Substitutions in a minibinder against a bacterial cupin protein

The target is a bacterial (S)-ureidoglycine aminohydrolase cupin domain-containing protein.

Target sequence: MAISVTSACPQSTINELGIRQWPIWTCEASTFPWTYAEQETCLLLEGEVTVKPEGGKPVRFGAGDLVVFPAGMSCIWEVHQAVRKHYRFG

Starting binder sequence: NALERLKEILKKFKKGEYLKYQSEAIDLAYEVAGNLNISEEDVEELADEFNRAIGGSQVAFILREKWKEAHQ

Here is the predicted structure of the unmutated complex.
Amino acid sequence: MAISVTSACPQSTINELGIRQWPIWTCEASTFPWTYAEQETCLLLEGEVTVKPEGGKPVRFGAGDLVVFPAGMSCIWEVHQAVRKHYRFG
Amino acid sequence: NALERLKEILKKFKKGEYLKYQSEAIDLAYEVAGNLNISEEDVEELADEFNRAIGGSQVAFILREKWKEAHQ
């Protein structure tokens, strides 16, 4: 499975999923590995990020984007501009 | 023990060797976070250190979130 990006996520989707109720994660510009035991769905409020899956093509996304990371994926996050995002695992 | 080993790995992260030790660090973070004999203060201090270390963001996240789950 691959990273899914919905650019400029519609407000109707945000409302239907209750995304504004999800916890917030923040992260300064940096680079770090991440291994997903569970799927993550997140809505970026601020930031600019490139994520490179192991053995896959880099994916870039930013503020306003809804991003889904599949369970079982290992990747490298490169945060270009500090992130603030709602997130949910599972 | 897992806490001592994870502290040793933190030193490796501080030297930039996070990719080499990431998988082991994740496993140890789960073990440390689930250990009822380790204080909240010790777990939070370690999470802060990983959060500030190069490449340590997931280890810090796991320590904090899984500790909360284990002690809710």

All structures and effects on binding here are computed rather than measured, and reflect how a structure prediction model judges the interface.

The first mutant carries Gln58→Val in the binder's fourth helix, and its predicted affinity is far lower than that of the starting design, which remains the incumbent. Gln58 rests against target Trp34 and hydrogen-bonds to the backbone of target Thr35. Valine is shorter and has no polar group to offer that strand, which may be why the binder can no longer be placed reliably.

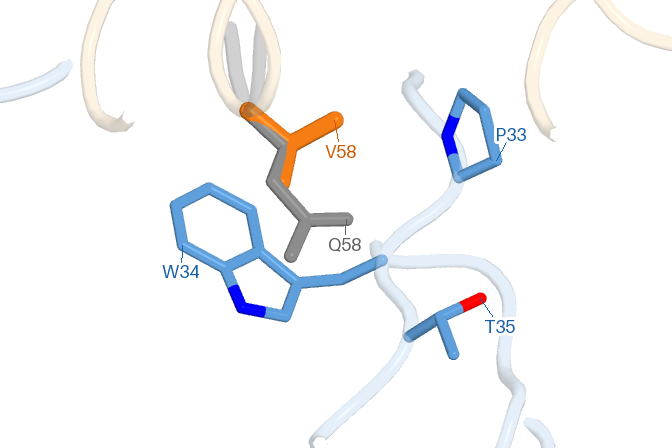
Gln58→Val is overlaid on the earlier pose, with the old side chain gray, the new one orange and target Pro33, Trp34 and Thr35 blue. In every panel, a dashed line is a polar contact in that particular model; the text goes by what most predictions agree on, which may be fewer bonds.

Gln58→Glu also scores far below the incumbent and leaves the binding mode uncertain. Glutamate has nearly the shape of glutamine, but it is charged and lacks the amide NH2. The inference is that matching the size is not enough, and that the target backbone may need a hydrogen-bond donor here.

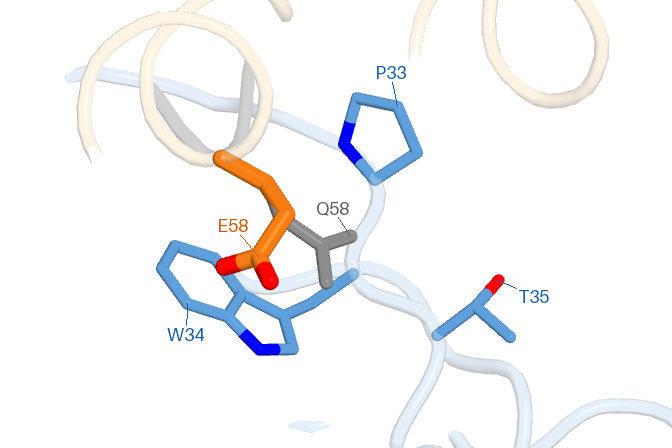
Gln58→Glu is overlaid on the earlier pose beside target Trp34 and Thr35.

With Phe61→Trp, a turn further along the same helix, the modelled interaction gets stronger. Phenylalanine lies among target Trp25, Trp34, Tyr87 and Phe89. Tryptophan gives up Trp25, keeps the others and adds a hydrogen bond to Tyr87. Its indole probably suits this patch by pairing a broad aromatic face with a polar NH. Trp61 is carried forward.

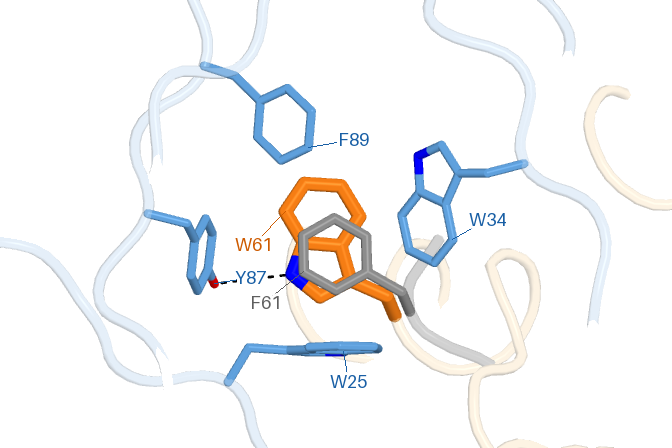
Phe61→Trp is shown among target Trp25, Trp34, Tyr87 and Phe89.

Tyr18→Leu and Gln22→His come together in the binder's second helix, and predicted affinity is higher. Both positions touch target Pro33 before and after, while His22 adds a hydrogen bond to target Thr35. That bond is a plausible source of the gain, though this mutant alone cannot separate the substitutions. Both join the incumbent.

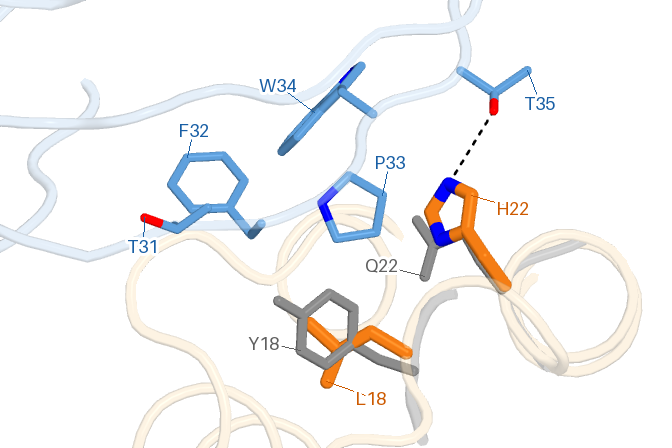
Tyr18→Leu and Gln22→His are shown along target Thr31 to Thr35.

On this background, Gln58→Thr makes the modelled interaction far weaker, and no dependable pose emerges. Threonine can donate a hydrogen bond, but it is probably too short to lie along target Trp34 and reach the Thr35 backbone as glutamine does.

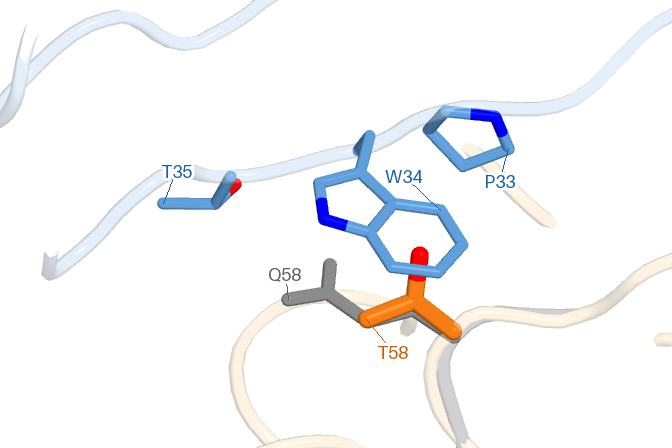
Gln58→Thr is overlaid on the earlier pose near target Trp34 and Thr35.

The Gln58→Tyr mutant scores far below the incumbent. An aromatic ring might seem a natural partner for target Trp34, yet the model cannot settle on a placement. The rigid, bulky side chain likely cannot put its hydroxyl where the glutamine amide meets the target backbone.

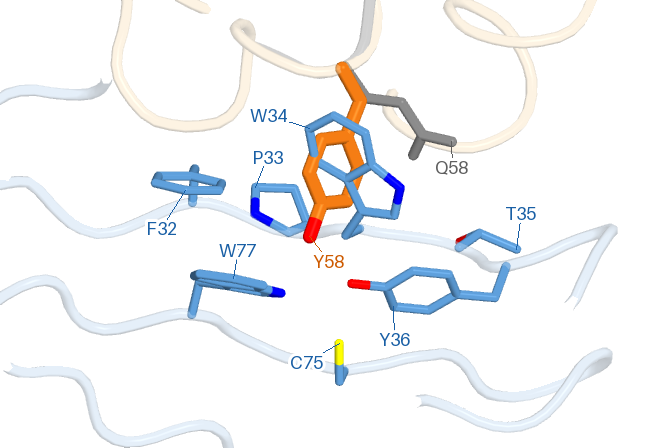
Gln58→Tyr is overlaid on the earlier pose, with target residues including Trp34, Thr35, Tyr36 and Trp77.

Gly55→Pro, in the binder loop before the fourth helix, scores above the incumbent. Glycine only grazes target Cys27 and Ser30, whereas proline sits against target Glu28 and Ser30, where a loop meets a strand. The ring supplies contact surface and may also hold the binder loop in a suitable shape. The incumbent now has Leu18, His22, Pro55 and Trp61.

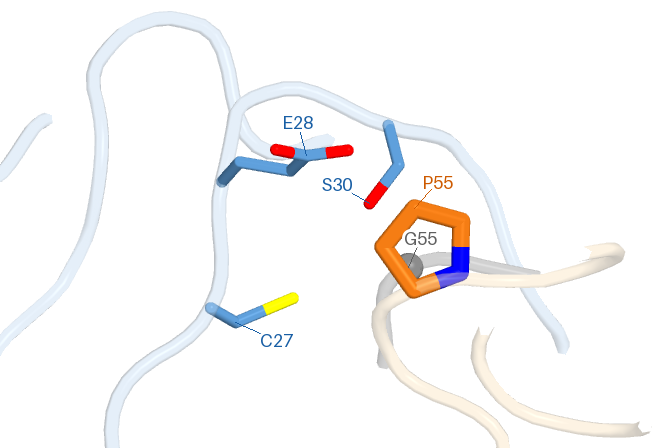
Gly55→Pro is shown with target Cys27, Glu28 and Ser30.

Gln58→Glu is tried on this new incumbent, and predicted affinity is again far lower. No trustworthy pose replaces the one in which glutamine meets target Trp34 and Thr35, so the gains elsewhere apparently cannot make up for the missing amide.

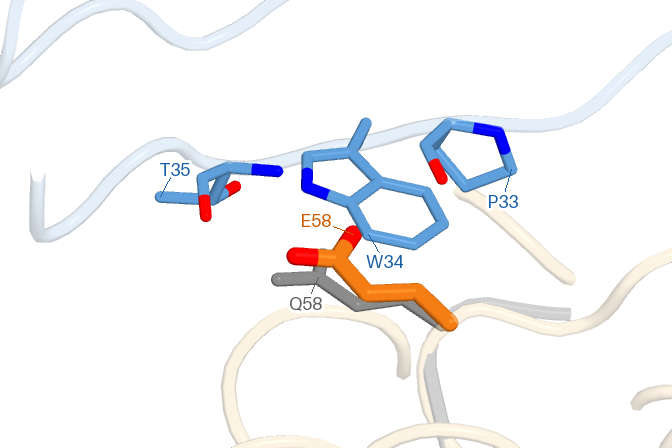
Gln58→Glu is overlaid on the earlier pose beside target Pro33, Trp34 and Thr35.

With Ile54→Met in the binder loop, the modelled interaction gets weaker. Isoleucine leans on target Phe32, and methionine keeps that contact while also reaching target Pro33. The contacts therefore do not explain the loss, although ordering a more flexible side chain may carry a cost. Ile54 stays.

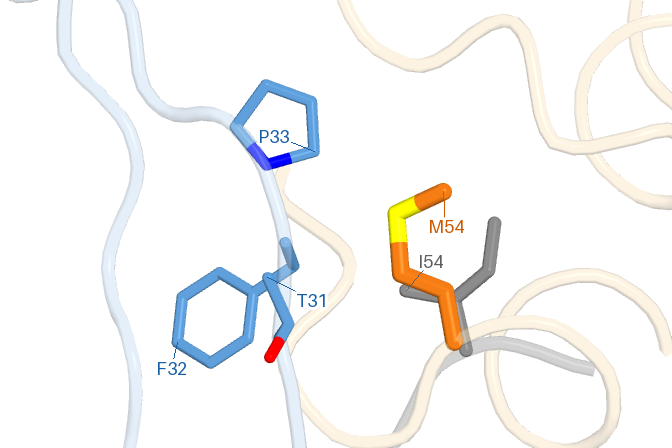
Ile54→Met is shown with target Thr31, Phe32 and Pro33.

His22→Met scores far below the incumbent. Methionine still touches target Pro33, but the hydrogen bond to target Thr35 disappears, as does a contact between binder Leu19 and target Ile76. This suggests that position 22 needs more than nonpolar packing.

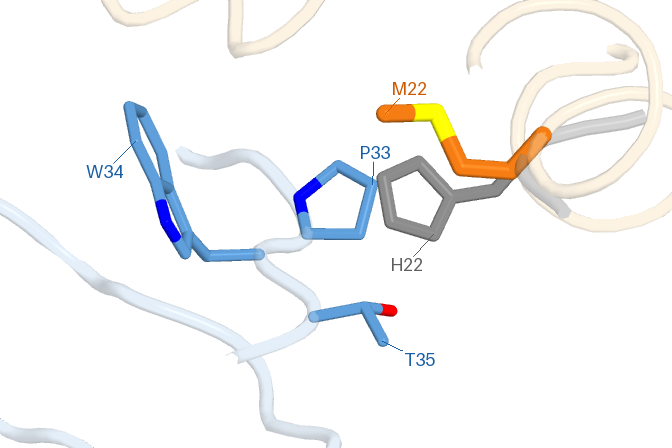
His22→Met is shown with target Pro33, Trp34 and Thr35.

For Pro55→Ile, predicted affinity is far lower. Isoleucine retains the contact with target Ser30 but loses Glu28, and binder Leu19 again parts from target Ile76. Hydrophobic bulk seems a poor stand-in for the proline ring.

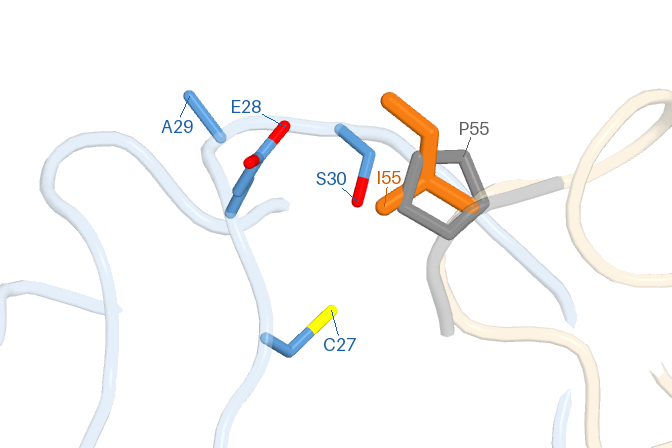
Pro55→Ile is shown beside target Cys27 to Ser30.

Pro55→Ala makes the modelled interaction far weaker too, with the binder's position left in doubt. A methyl group offers target Glu28 and Ser30 little surface. Since both a larger and a smaller side chain fall short, proline's particular shape or its backbone restraint is the likelier requirement.

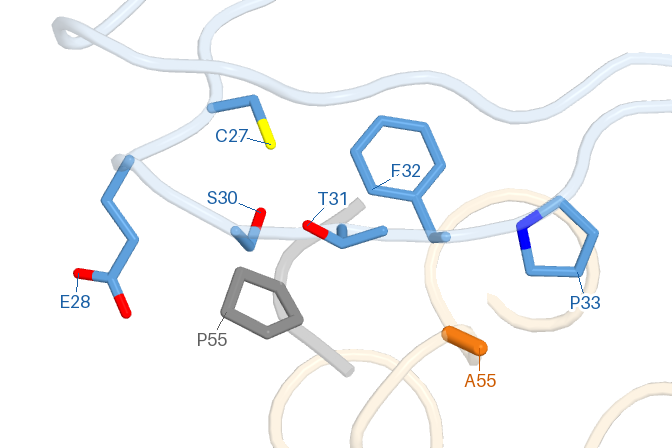
Pro55→Ala is overlaid on the earlier pose near target Cys27, Glu28 and Ser30.

Gln58→Met combined with Glu65→Lys, both in the fourth helix, scores far below the incumbent and gives no reliable pose. Methionine cannot reproduce glutamine's bond to the target Thr35 backbone, while binder Glu65 only brushes target Tyr87. The earlier mutants make position 58 the suspect, but the charge reversal is not tested alone and may contribute.

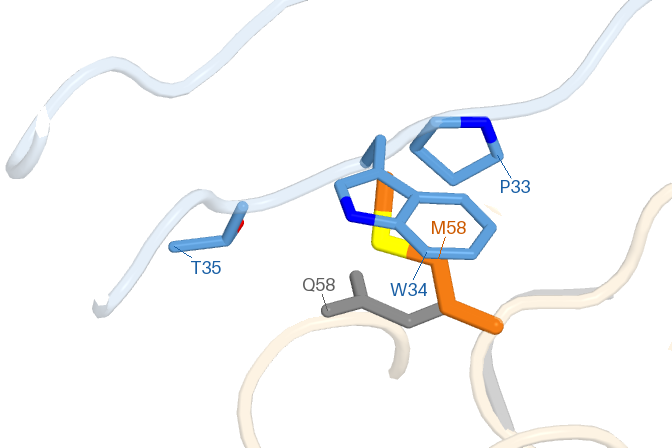
Gln58→Met is overlaid on the earlier pose beside target Trp34 and Thr35.

With His22→Tyr, predicted affinity is far lower. Tyrosine keeps the packing against target Pro33 and hydrogen-bonds to the backbone of Pro33 and Thr35, so its own contacts do not account for the drop. Binder Leu19 loses target Ile76, which hints that the larger ring seats the helix differently.

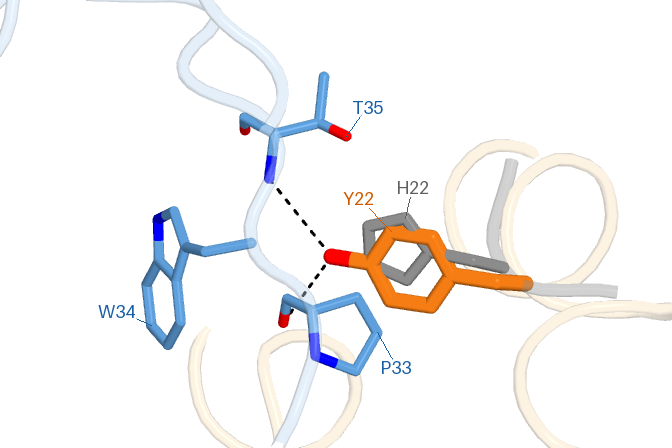
His22→Tyr is shown with target Pro33, Trp34 and Thr35.

Leu18→Tyr restores the starting residue and scores about level with the incumbent, which keeps Leu18. Either side chain lies against target Pro33, so His22 probably supplies the gain in the earlier double substitution. The contact between binder Leu19 and target Ile76 vanishes here as well, making its loss alone an unlikely explanation for the large drops at positions 22 and 55.

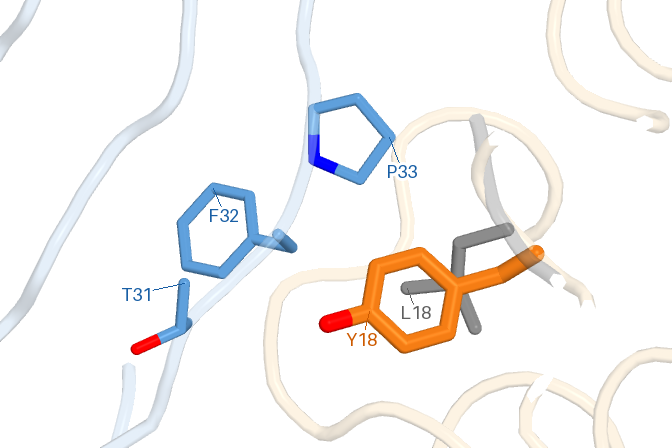
Leu18→Tyr is shown with target Thr31, Phe32 and Pro33.

Gln58→Tyr returns, now with Pro55 in place, and again scores far below the incumbent. The binder's placement is uncertain, as it is without the proline. This reinforces the inference that a phenol ring cannot replace glutamine's combination of packing against target Trp34 and bonding to the Thr35 backbone.

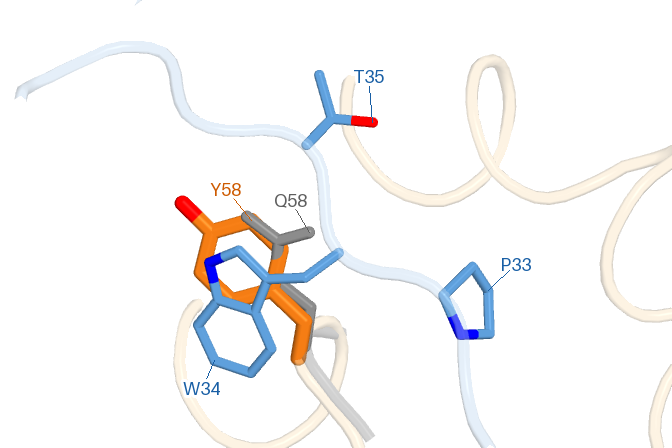
Gln58→Tyr is overlaid on the earlier pose beside target Pro33, Trp34 and Thr35.

When Gly56→Ile in the binder loop is paired with Trp61→Val, the modelled interaction gets weaker. Glycine lightly touches target Trp25, Cys27, Ser30, Phe32 and Trp34, whereas isoleucine settles against Phe32. Valine makes no lasting contact, giving up tryptophan's aromatic packing and its bond to target Tyr87. The binder also shifts: its Leu19 leaves target Pro33 for target Glu54, Ser74 and Cys75, and its Pro55 leaves target Glu28 and Ser30. Either a crowded loop or a missing aromatic anchor could be responsible, and neither substitution is kept.

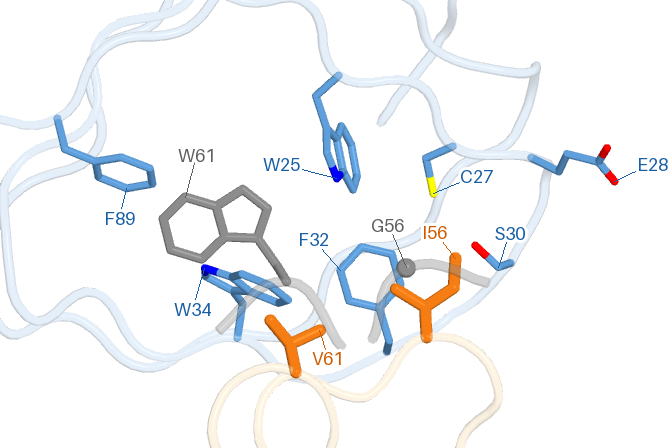
Gly56→Ile and Trp61→Val are shown with target residues including Trp25, Phe32, Trp34 and Phe89.

The best design overall carries Tyr18→Leu, Gln22→His, Gly55→Pro and Phe61→Trp. Its predicted affinity is far higher than that of the starting design, and its interface is modelled with confidence.

Final binder sequence: NALERLKEILKKFKKGELLKYHSEAIDLAYEVAGNLNISEEDVEELADEFNRAIPGSQVAWILREKWKEAHQ

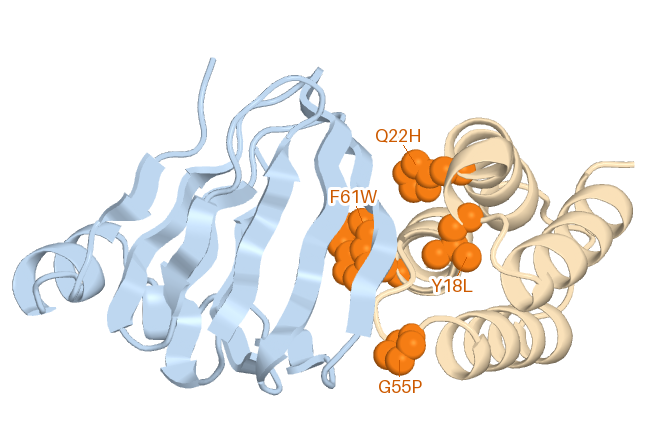
The final complex is shown with the target pale blue, the binder pale orange and the side chains that differ from the start as orange spheres.

The predictions favor a binder that engages the target strand from Ser30 to Thr35 with both packing and hydrogen bonds, and also covers the aromatic patch beside it. At binder position 58 they favor glutamine, lying against target Trp34 and bonding to the Thr35 backbone. Position 22 does best with histidine, which meets target Pro33 and Thr35, and position 61 with tryptophan, which sits among target Trp34, Tyr87 and Phe89 and bonds to Tyr87. In the binder loop, the preference is for proline at 55 against target Glu28 and Ser30, and for isoleucine at 54 against target Phe32. Binder Leu19 adds nonpolar contact with target Pro33 and Ile76, though it is never varied, and position 18 accepts leucine or tyrosine.

The predictions disfavor every tested replacement of binder Gln58, even the similarly shaped glutamate. They also argue against methionine or tyrosine at 22, alanine or isoleucine at 55 and, less strongly, methionine at 54. Enlarging Gly56 while shrinking Trp61 lowers predicted affinity as well, although the share of each substitution is unknown.